Biochemist: This site is mostly loops, with exposed aromatic rings beside acidic and basic side chains. How does a binder cover the rings without stranding charges it pulls out of water?

Structural biologist: That is the problem posed by this pentapeptide repeat protein from Chroococcidiopsis cubana, and our binder is a nanobody. All structures and binding effects here are computed and would need testing at the bench.

Biochemist: I number each chain sequentially, without an antibody scheme.

Target: MDLKNFYFHTANLSNADFRGTNLSNANLFGANLVNTNLSNANLSNSLLCFVKWGNTNLNGAIVKGARFDDDYWLSETQRRDLIERGAIFIVHDESKSYHTAEDCQ

Starting nanobody: QVQLVESGGGLVQAGGSLRLSCAASGITFSISTFGWYRQAPGKERELVAGIRPSGGTRYYADSVKGRFTISRDNAKNTVYLQMNSLKPEDTAVYYCAAWDPRDPDDDYWGQGTQVTVSS

Here is the predicted structure of the unmutated complex.
Amino acid sequence: MDLKNFYFHTANLSNADFRGTNLSNANLFGANLVNTNLSNANLSNSLLCFVKWGNTNLNGAIVKGARFDDDYWLSETQRRDLIERGAIFIVHDESKSYHTAEDCQ
Amino acid sequence: QVQLVESGGGLVQAGGSLRLSCAASGITFSISTFGWYRQAPGKERELVAGIRPSGGTRYYADSVKGRFTISRDNAKNTVYLQMNSLKPEDTAVYYCAAWDPRDPDDDYWGQGTQVTVSS
Repeated sequence: MDLKNFYFHTANLSNADFRGTNLSNANLFGANLVNTNLSNANLSNSLLCFVKWGNTNLNGAIVKGARFDDDYWLSETQRRDLIERGAIFIVHDESKSYHTAEDCQ
Repeated sequence: QVQLVESGGGLVQAGGSLRLSCAASGITFSISTFGWYRQAPGKERELVAGIRPSGGTRYYADSVKGRFTISRDNAKNTVYLQMNSLKPEDTAVYYCAAWDPRDPDDDYWGQGTQVTVSS
């Protein structure tokens, strides 16, 4: 499935089974991933800012180069695990007046 | 019990400004993500701007970058959309939406406020 160019709330992927799915370089900006199974999925270099997280299974997922915003998380343990697996957490730059999907690249 | 009430819409000339307000109640404002959406007749609803709980991370659609500013006031439980340099193509019903991570299956929506930009 190609999730490129998905925007907040318009891509309802809640409760979906994406186990082992290739989502590399997908634009998941603003997606609803509540109760979504992404175990062993390839999320490399995907855009995951403004995502709705909740009971989302990322076990074994490839997240190298995947970009997440740094403002909201389920837990520090989950955040640390994703960073160790190569995820990039985007820190807000206060000198900019706005953020976009391109800023999460 | 969750209520999002938009205000500040109206008729404005191209090049003008409007400030929309979204007053929230019944929600845990401090941990909720808010968005402004708009829907023009015959078009799909689109996310225009978004703001995370801290107010530090914000989103803007390409069509409004540099013209619109989203902000939040935690003391008033209110989210704002400052709309400058308005164009006729900004004409739409604008909706405030909220996502509370403690109720992750539901989004909450306001009733909408009409913005009409005349040439």

What does the first trial, R52→K/P104→Q, do?

Structural biologist: It scores far below the starting design. The binder's R52, in CDR2, lies against target F50, D71 and Y72, hydrogen-bonds to the V51 backbone and forms a salt bridge with D69. Its P104, in CDR3, rests on target V34. The variant has no reliable pose, so I cannot apportion the loss.

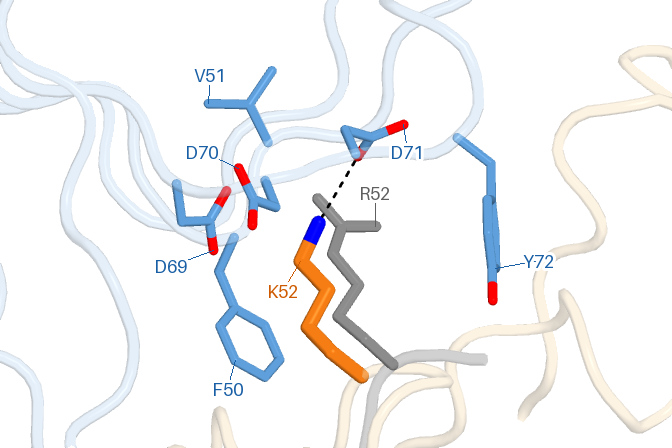
R52→K near target F50, V51 and D69, with the old side chain gray, the new one orange and target residues blue. Each close-up shows one of several predicted models, with close polar atoms joined by dashes; the text counts only contacts that most of the models share.

Biochemist: And R52→S/W99→Y?

Structural biologist: Predicted affinity decreases sharply. The binder's W99, in CDR3, normally lies against target K52 and Y72. Both replacements are smaller, and serine cannot form a salt bridge, but the model gives no dependable placement.

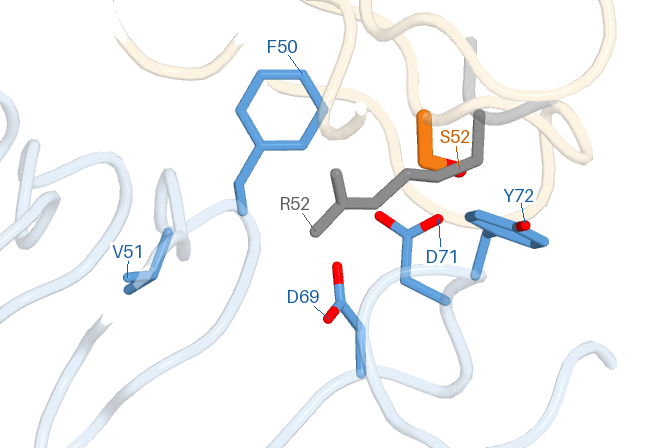
R52→S beside target F50, D69 and D71.

Biochemist: What about R52→K/P101→Y?

Structural biologist: That scores below the start. Lysine pairs with target D69 and D71 but loses the V51 hydrogen bond, and binder G56 loses its bond to target H92. Tyrosine in CDR3 keeps proline's contact with target Y72 and adds W73. Charge alone may not replace arginine's flat, hydrogen-bonding tip.

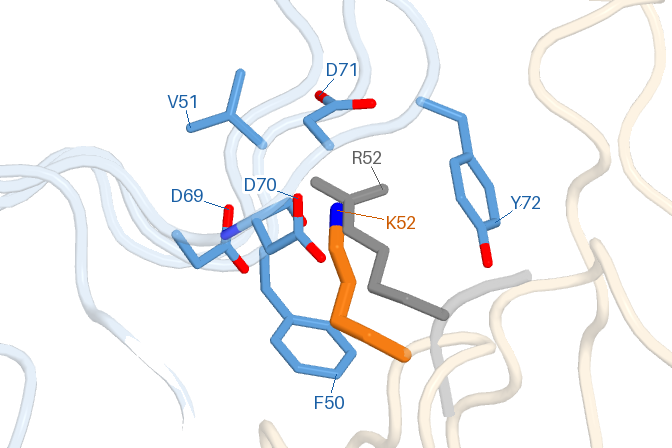
R52→K with target V51, D69 and D71.

Biochemist: Next is G50→R/W99→Y.

Structural biologist: Predicted affinity decreases steeply. The binder's G50, in CDR2, only grazes target F50. Arginine might crowd that ring, although no trustworthy pose emerges to show it.

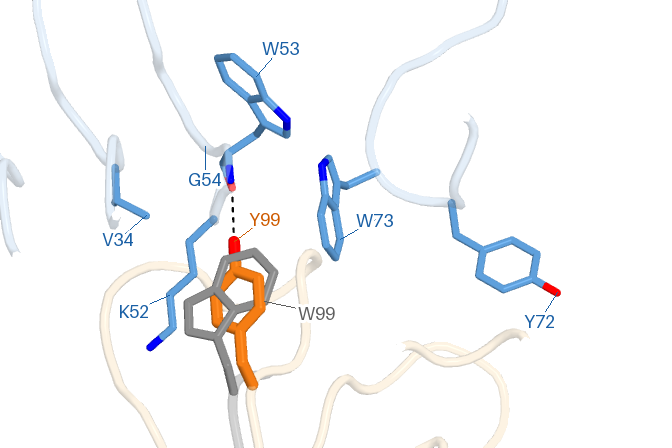
W99→Y near target K52, W53 and Y72.

Biochemist: Further along CDR2, R58→V/Y59→Q?

Structural biologist: It scores far below the start, and its placement is uncertain. Binder R58 bonds to target H99 backbone to backbone, which valine could also do. Glutamine, however, lacks the ring that Y59 lays against target F29 and F50, so I suspect that substitution more.

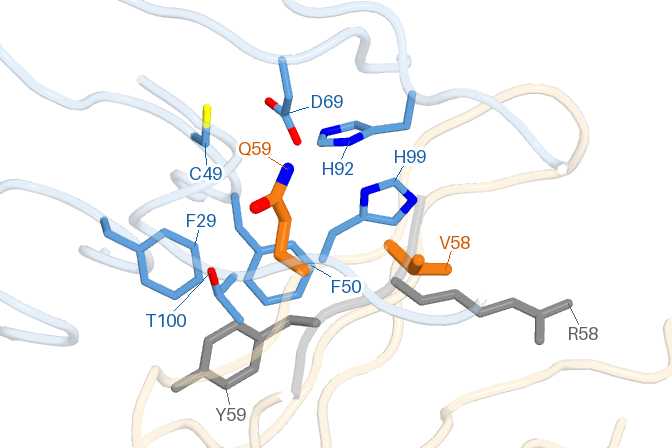
R58→V/Y59→Q near target F29, F50 and H99.

Biochemist: How does R52→I/S54→I fare?

Structural biologist: It scores about level with the start, which remains the working design. I52 packs against target F50 and D69, while I54 trades serine's hydrogen bonds to target D71 for contact with Y72. The binder's G56 bond to target H92 and K65 salt bridge to target E102 disappear. Nonpolar packing may offset the polar losses, so arginine is not indispensable.

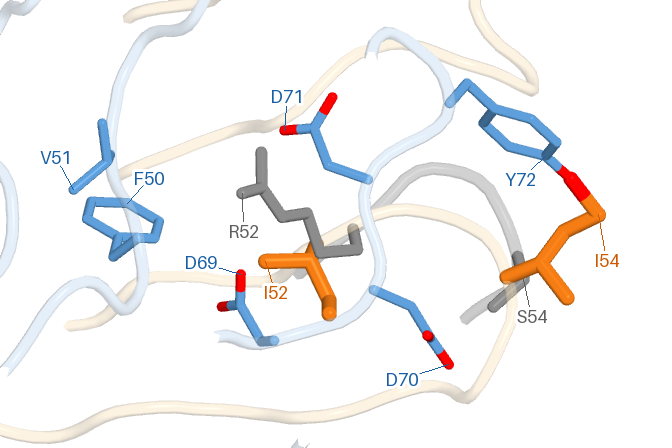
R52→I/S54→I beside target F50, D71 and Y72.

Biochemist: And R52→T/R58→K?

Structural biologist: Predicted affinity decreases. Lysine preserves the charge at 58, whereas threonine gives up arginine's reach toward the target aspartates. Without a credible pose, that explanation is tentative.

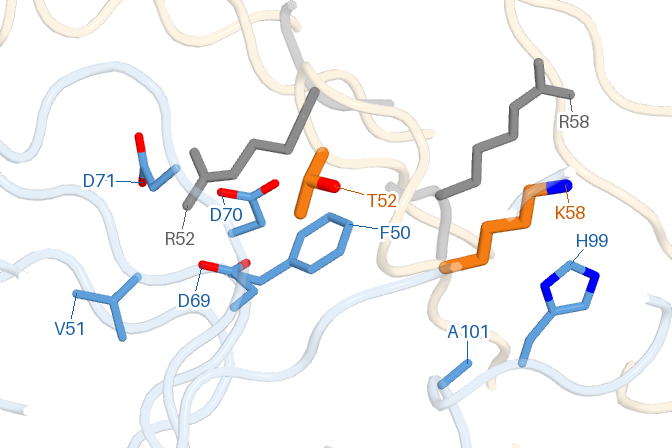
R52→T/R58→K near target D69, D71 and H99.

Biochemist: What happens with T57→V/P104→Y?

Structural biologist: It scores above the start and becomes the working design. In CDR2, valine loses threonine's packing on target F50 and only brushes its neighbours. Y104 keeps target V34 and extends to G54 and N55. That broader coverage could explain the gain, though neither substitution appears alone.

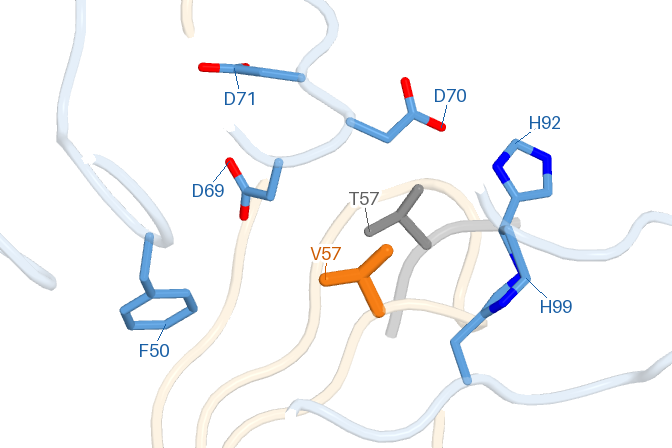
T57→V near target F50, D69 and H92.

Biochemist: From there, R52→T/Y104→P?

Structural biologist: Predicted affinity decreases greatly, and no pose is convincing. In the working design, R52 forms salt bridges with both target D69 and D71. This variant removes those partners' counter-charge along with the newly added tyrosine ring.

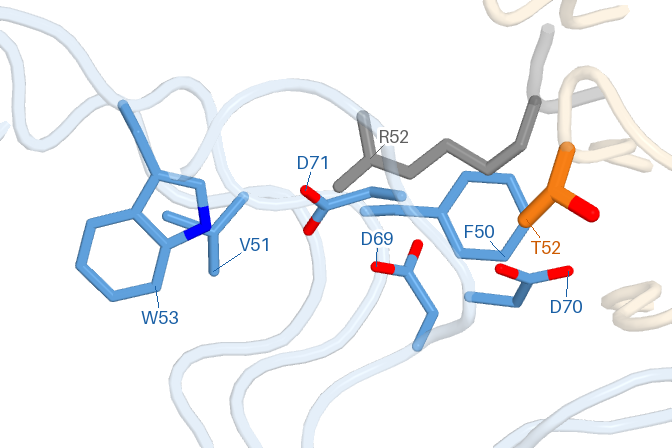
R52→T beside target V51, D69 and D71.

Biochemist: And G56→I/Y59→S, both in CDR2?

Structural biologist: That scores below the working design. Isoleucine reaches target H92. Serine still touches target F29 and F50, but loses tyrosine's packing on C49, D69 and A101 and its hydrogen bond to D69. Binder L47 also leaves target F50, though V57 moves onto it. Serine seems too short to span this patch.

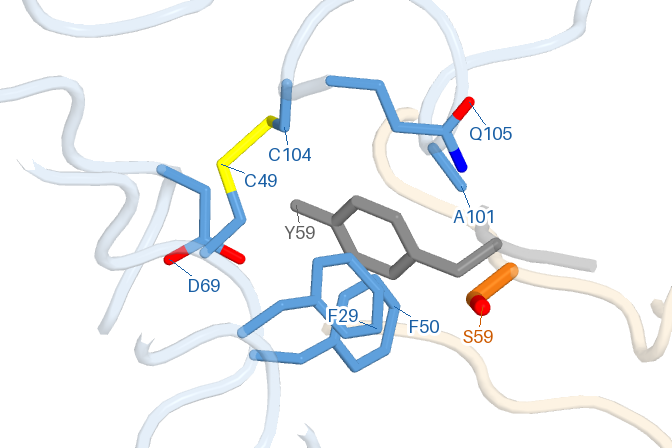
Y59→S near target F29, C49, F50 and D69.

Biochemist: What does R52→T/S54→T give?

Structural biologist: A large decrease in predicted affinity. T52 touches target F50 and D69 without the salt bridges or the V51 bond. T54 hardly engages, where serine had no steady contact either, and binder Y59 loses its bond to target D69. Unlike the isoleucines, threonines may bury too little nonpolar surface to compensate.

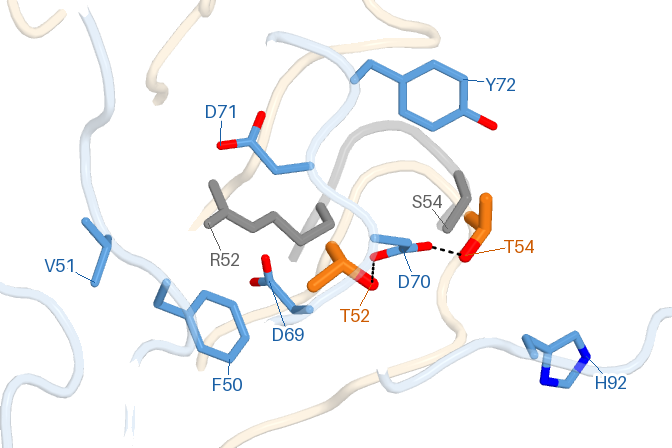
R52→T/S54→T near target F50, D69 and Y72.

Biochemist: Then G56→S/D107→E?

Structural biologist: Predicted affinity is essentially unchanged, so neither is kept. Serine packs against target H92 and bonds to it through the backbone, while binder R58 slips off target Y98. In CDR3, glutamate preserves aspartate's salt bridge to target K52, suggesting either acid can serve.

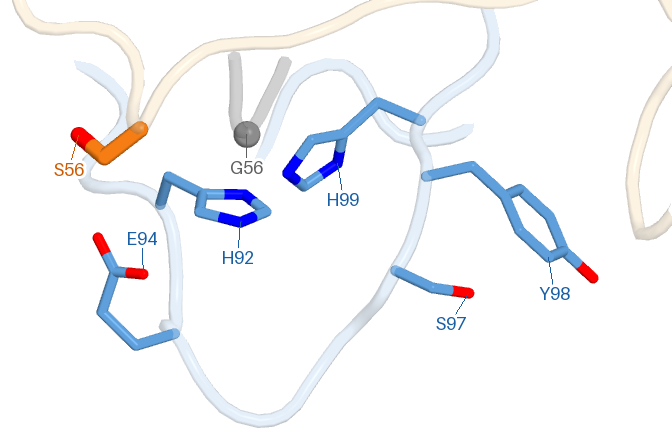
G56→S beside target H92, Y98 and H99.

Biochemist: How about W99→D/Y104→P in CDR3?

Structural biologist: It scores below the working design. D99 gains a salt bridge to target K52 and contact with W73, but proline gives up target G54 and N55. Binder Y59 also loses target C49 and D69 interactions. The added charge pair apparently cannot repay the removal of these aromatic side chains.

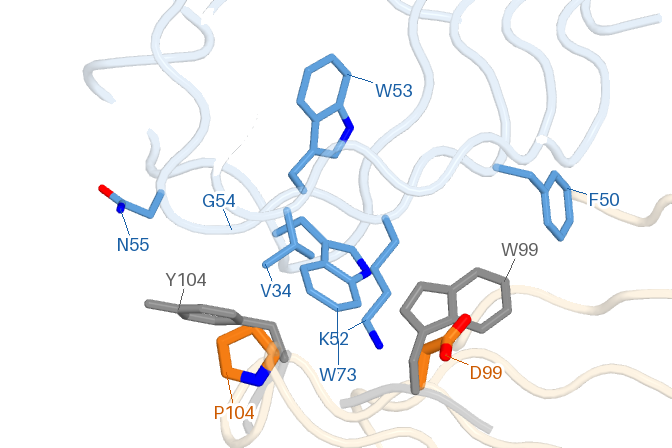
W99→D/Y104→P near target K52, G54 and N55.

Biochemist: And G56→R/W99→Y?

Structural biologist: The two designs score about alike, and the working design stays. Arginine lies against target H92. Tyrosine keeps tryptophan's packing on target K52 and hydrogen-bonds to the W53 backbone. Its tolerance here suggests the earlier losses with W99→Y owed more to the accompanying substitutions.

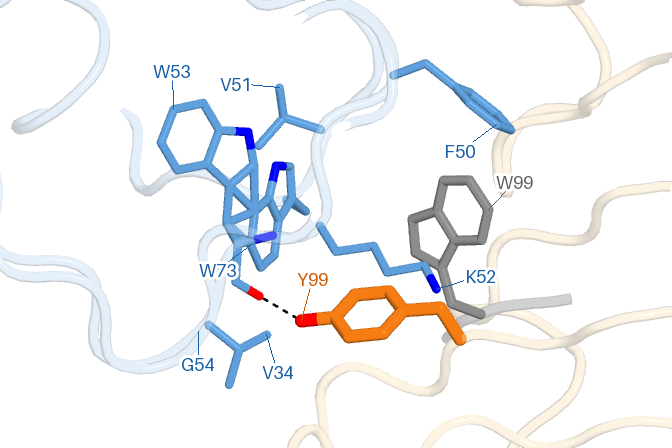
W99→Y beside target K52 and W53.

Biochemist: What of G50→N/Y59→R?

Structural biologist: Predicted affinity decreases markedly. Asparagine adds polar bulk near target F50, and arginine replaces the ring covering F29 and F50 with a flexible charge. Either could disturb that patch, but the pose is unresolved.

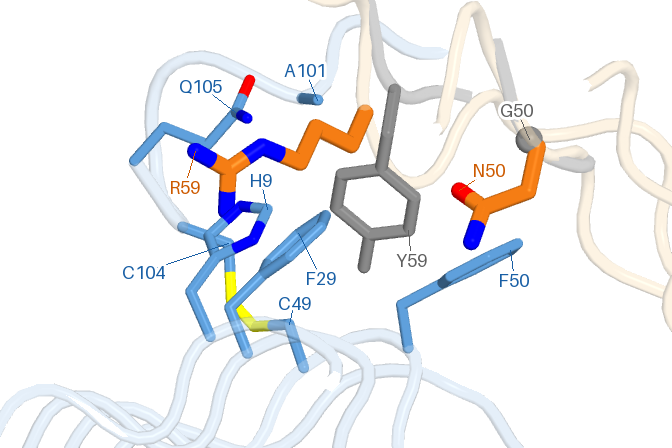
G50→N/Y59→R laid onto the earlier design's pose, near target F29, C49 and F50.

Biochemist: And R52→G/G56→Y?

Structural biologist: It falls far below the working design in score, with no reliable placement. Glycine leaves nothing to cover target F50 or pair with the aspartates. Position 56 has accepted a large side chain before, so I suspect the loss of arginine.

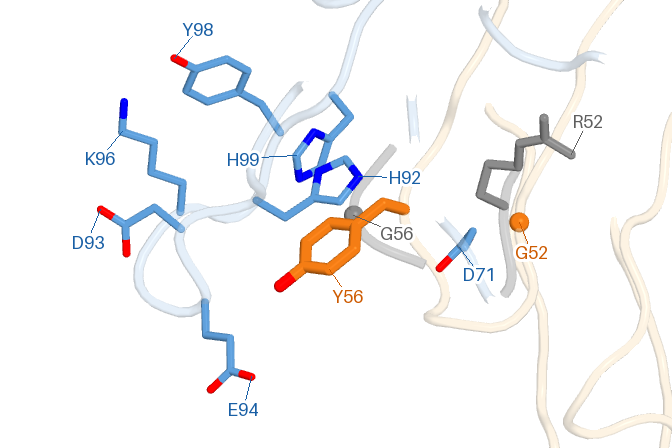
R52→G/G56→Y near target D71, H92 and Y98.

Biochemist: What about G50→Y/R52→Y?

Structural biologist: Again, predicted affinity decreases sharply. The new rings might compete for space at target F50, and neither offers the aspartates a positive charge. The model cannot place this variant with confidence.

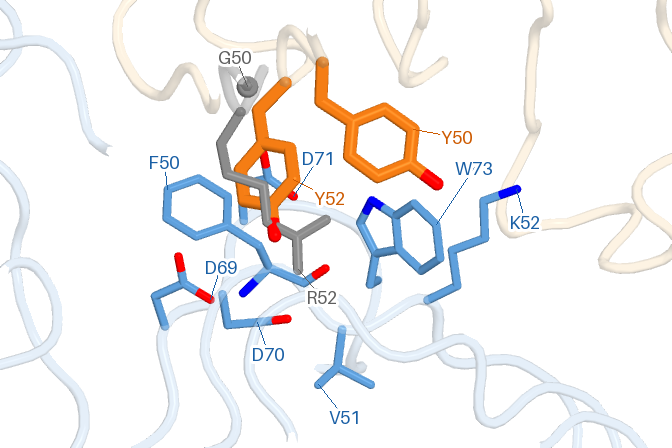
G50→Y/R52→Y near target F50, D69 and D71.

Biochemist: And I51→W/G56→N, within CDR2?

Structural biologist: Predicted affinity increases, making this the working design. Tryptophan only skims target F50, as isoleucine did, and asparagine brushes H92 where glycine brushed Y98 and H99. Their own contacts do not explain the gain. Binder R58 leaves target Y98, but S54 now hydrogen-bonds to target D70 and packs against D70 and Y72, so the loop may have settled differently.

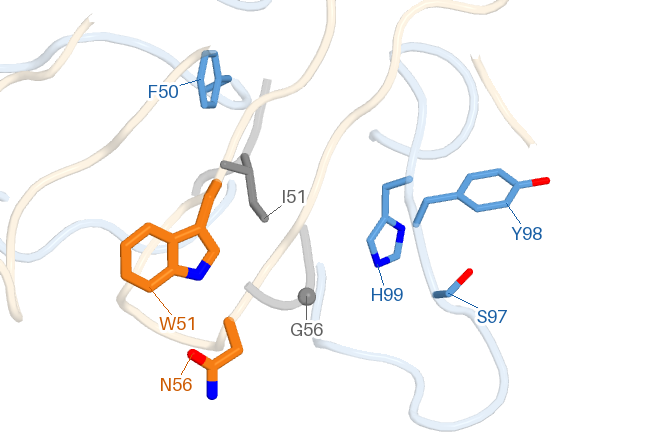
I51→W/G56→N near target F50, Y98 and H99.

Biochemist: Which design is best overall?

Structural biologist: That one, carrying I51→W/G56→N/T57→V/P104→Y. It scores far above the start, with a confidently predicted interface.

Final nanobody: QVQLVESGGGLVQAGGSLRLSCAASGITFSISTFGWYRQAPGKERELVAGWRPSGNVRYYADSVKGRFTISRDNAKNTVYLQMNSLKPEDTAVYYCAAWDPRDYDDDYWGQGTQVTVSS

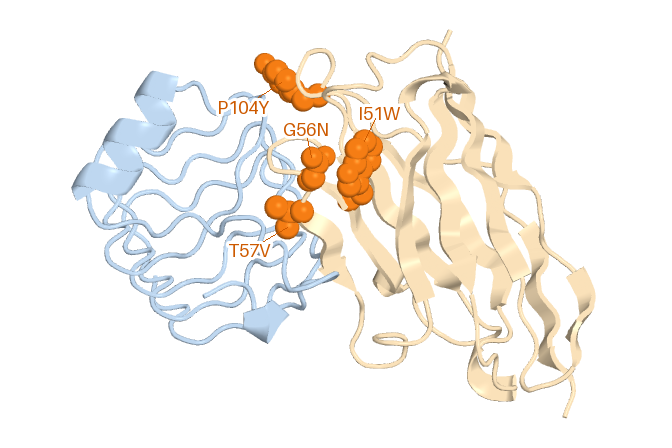
The whole final complex, with the target pale blue, the binder pale orange and side chains that differ from the start as orange spheres.

Biochemist: So what does this target want from a binder?

Structural biologist: The predictions favor covering target F29 and F50 while satisfying the nearby aspartates. Binder Y59 does both with its ring and hydroxyl, helped by framework L47 on the rings. R52 lies on target F50, bonds to the V51 backbone and pairs with D69 and D71, while S54 bonds to D70. The backbones of binder R58 and Y60 secure target H99.

In CDR3, they favor an aromatic at 99 and an acid at 107 around target K52, with tyrosine at 104 spreading over target V34, G54 and N55. Position 56 accepts varied side chains. Keep glycine at 50, and avoid losing the ring at 59 or replacing R52, where only isoleucine, paired with another at 54, holds level. Because the substitutions all come in pairs, each single-position preference remains an inference.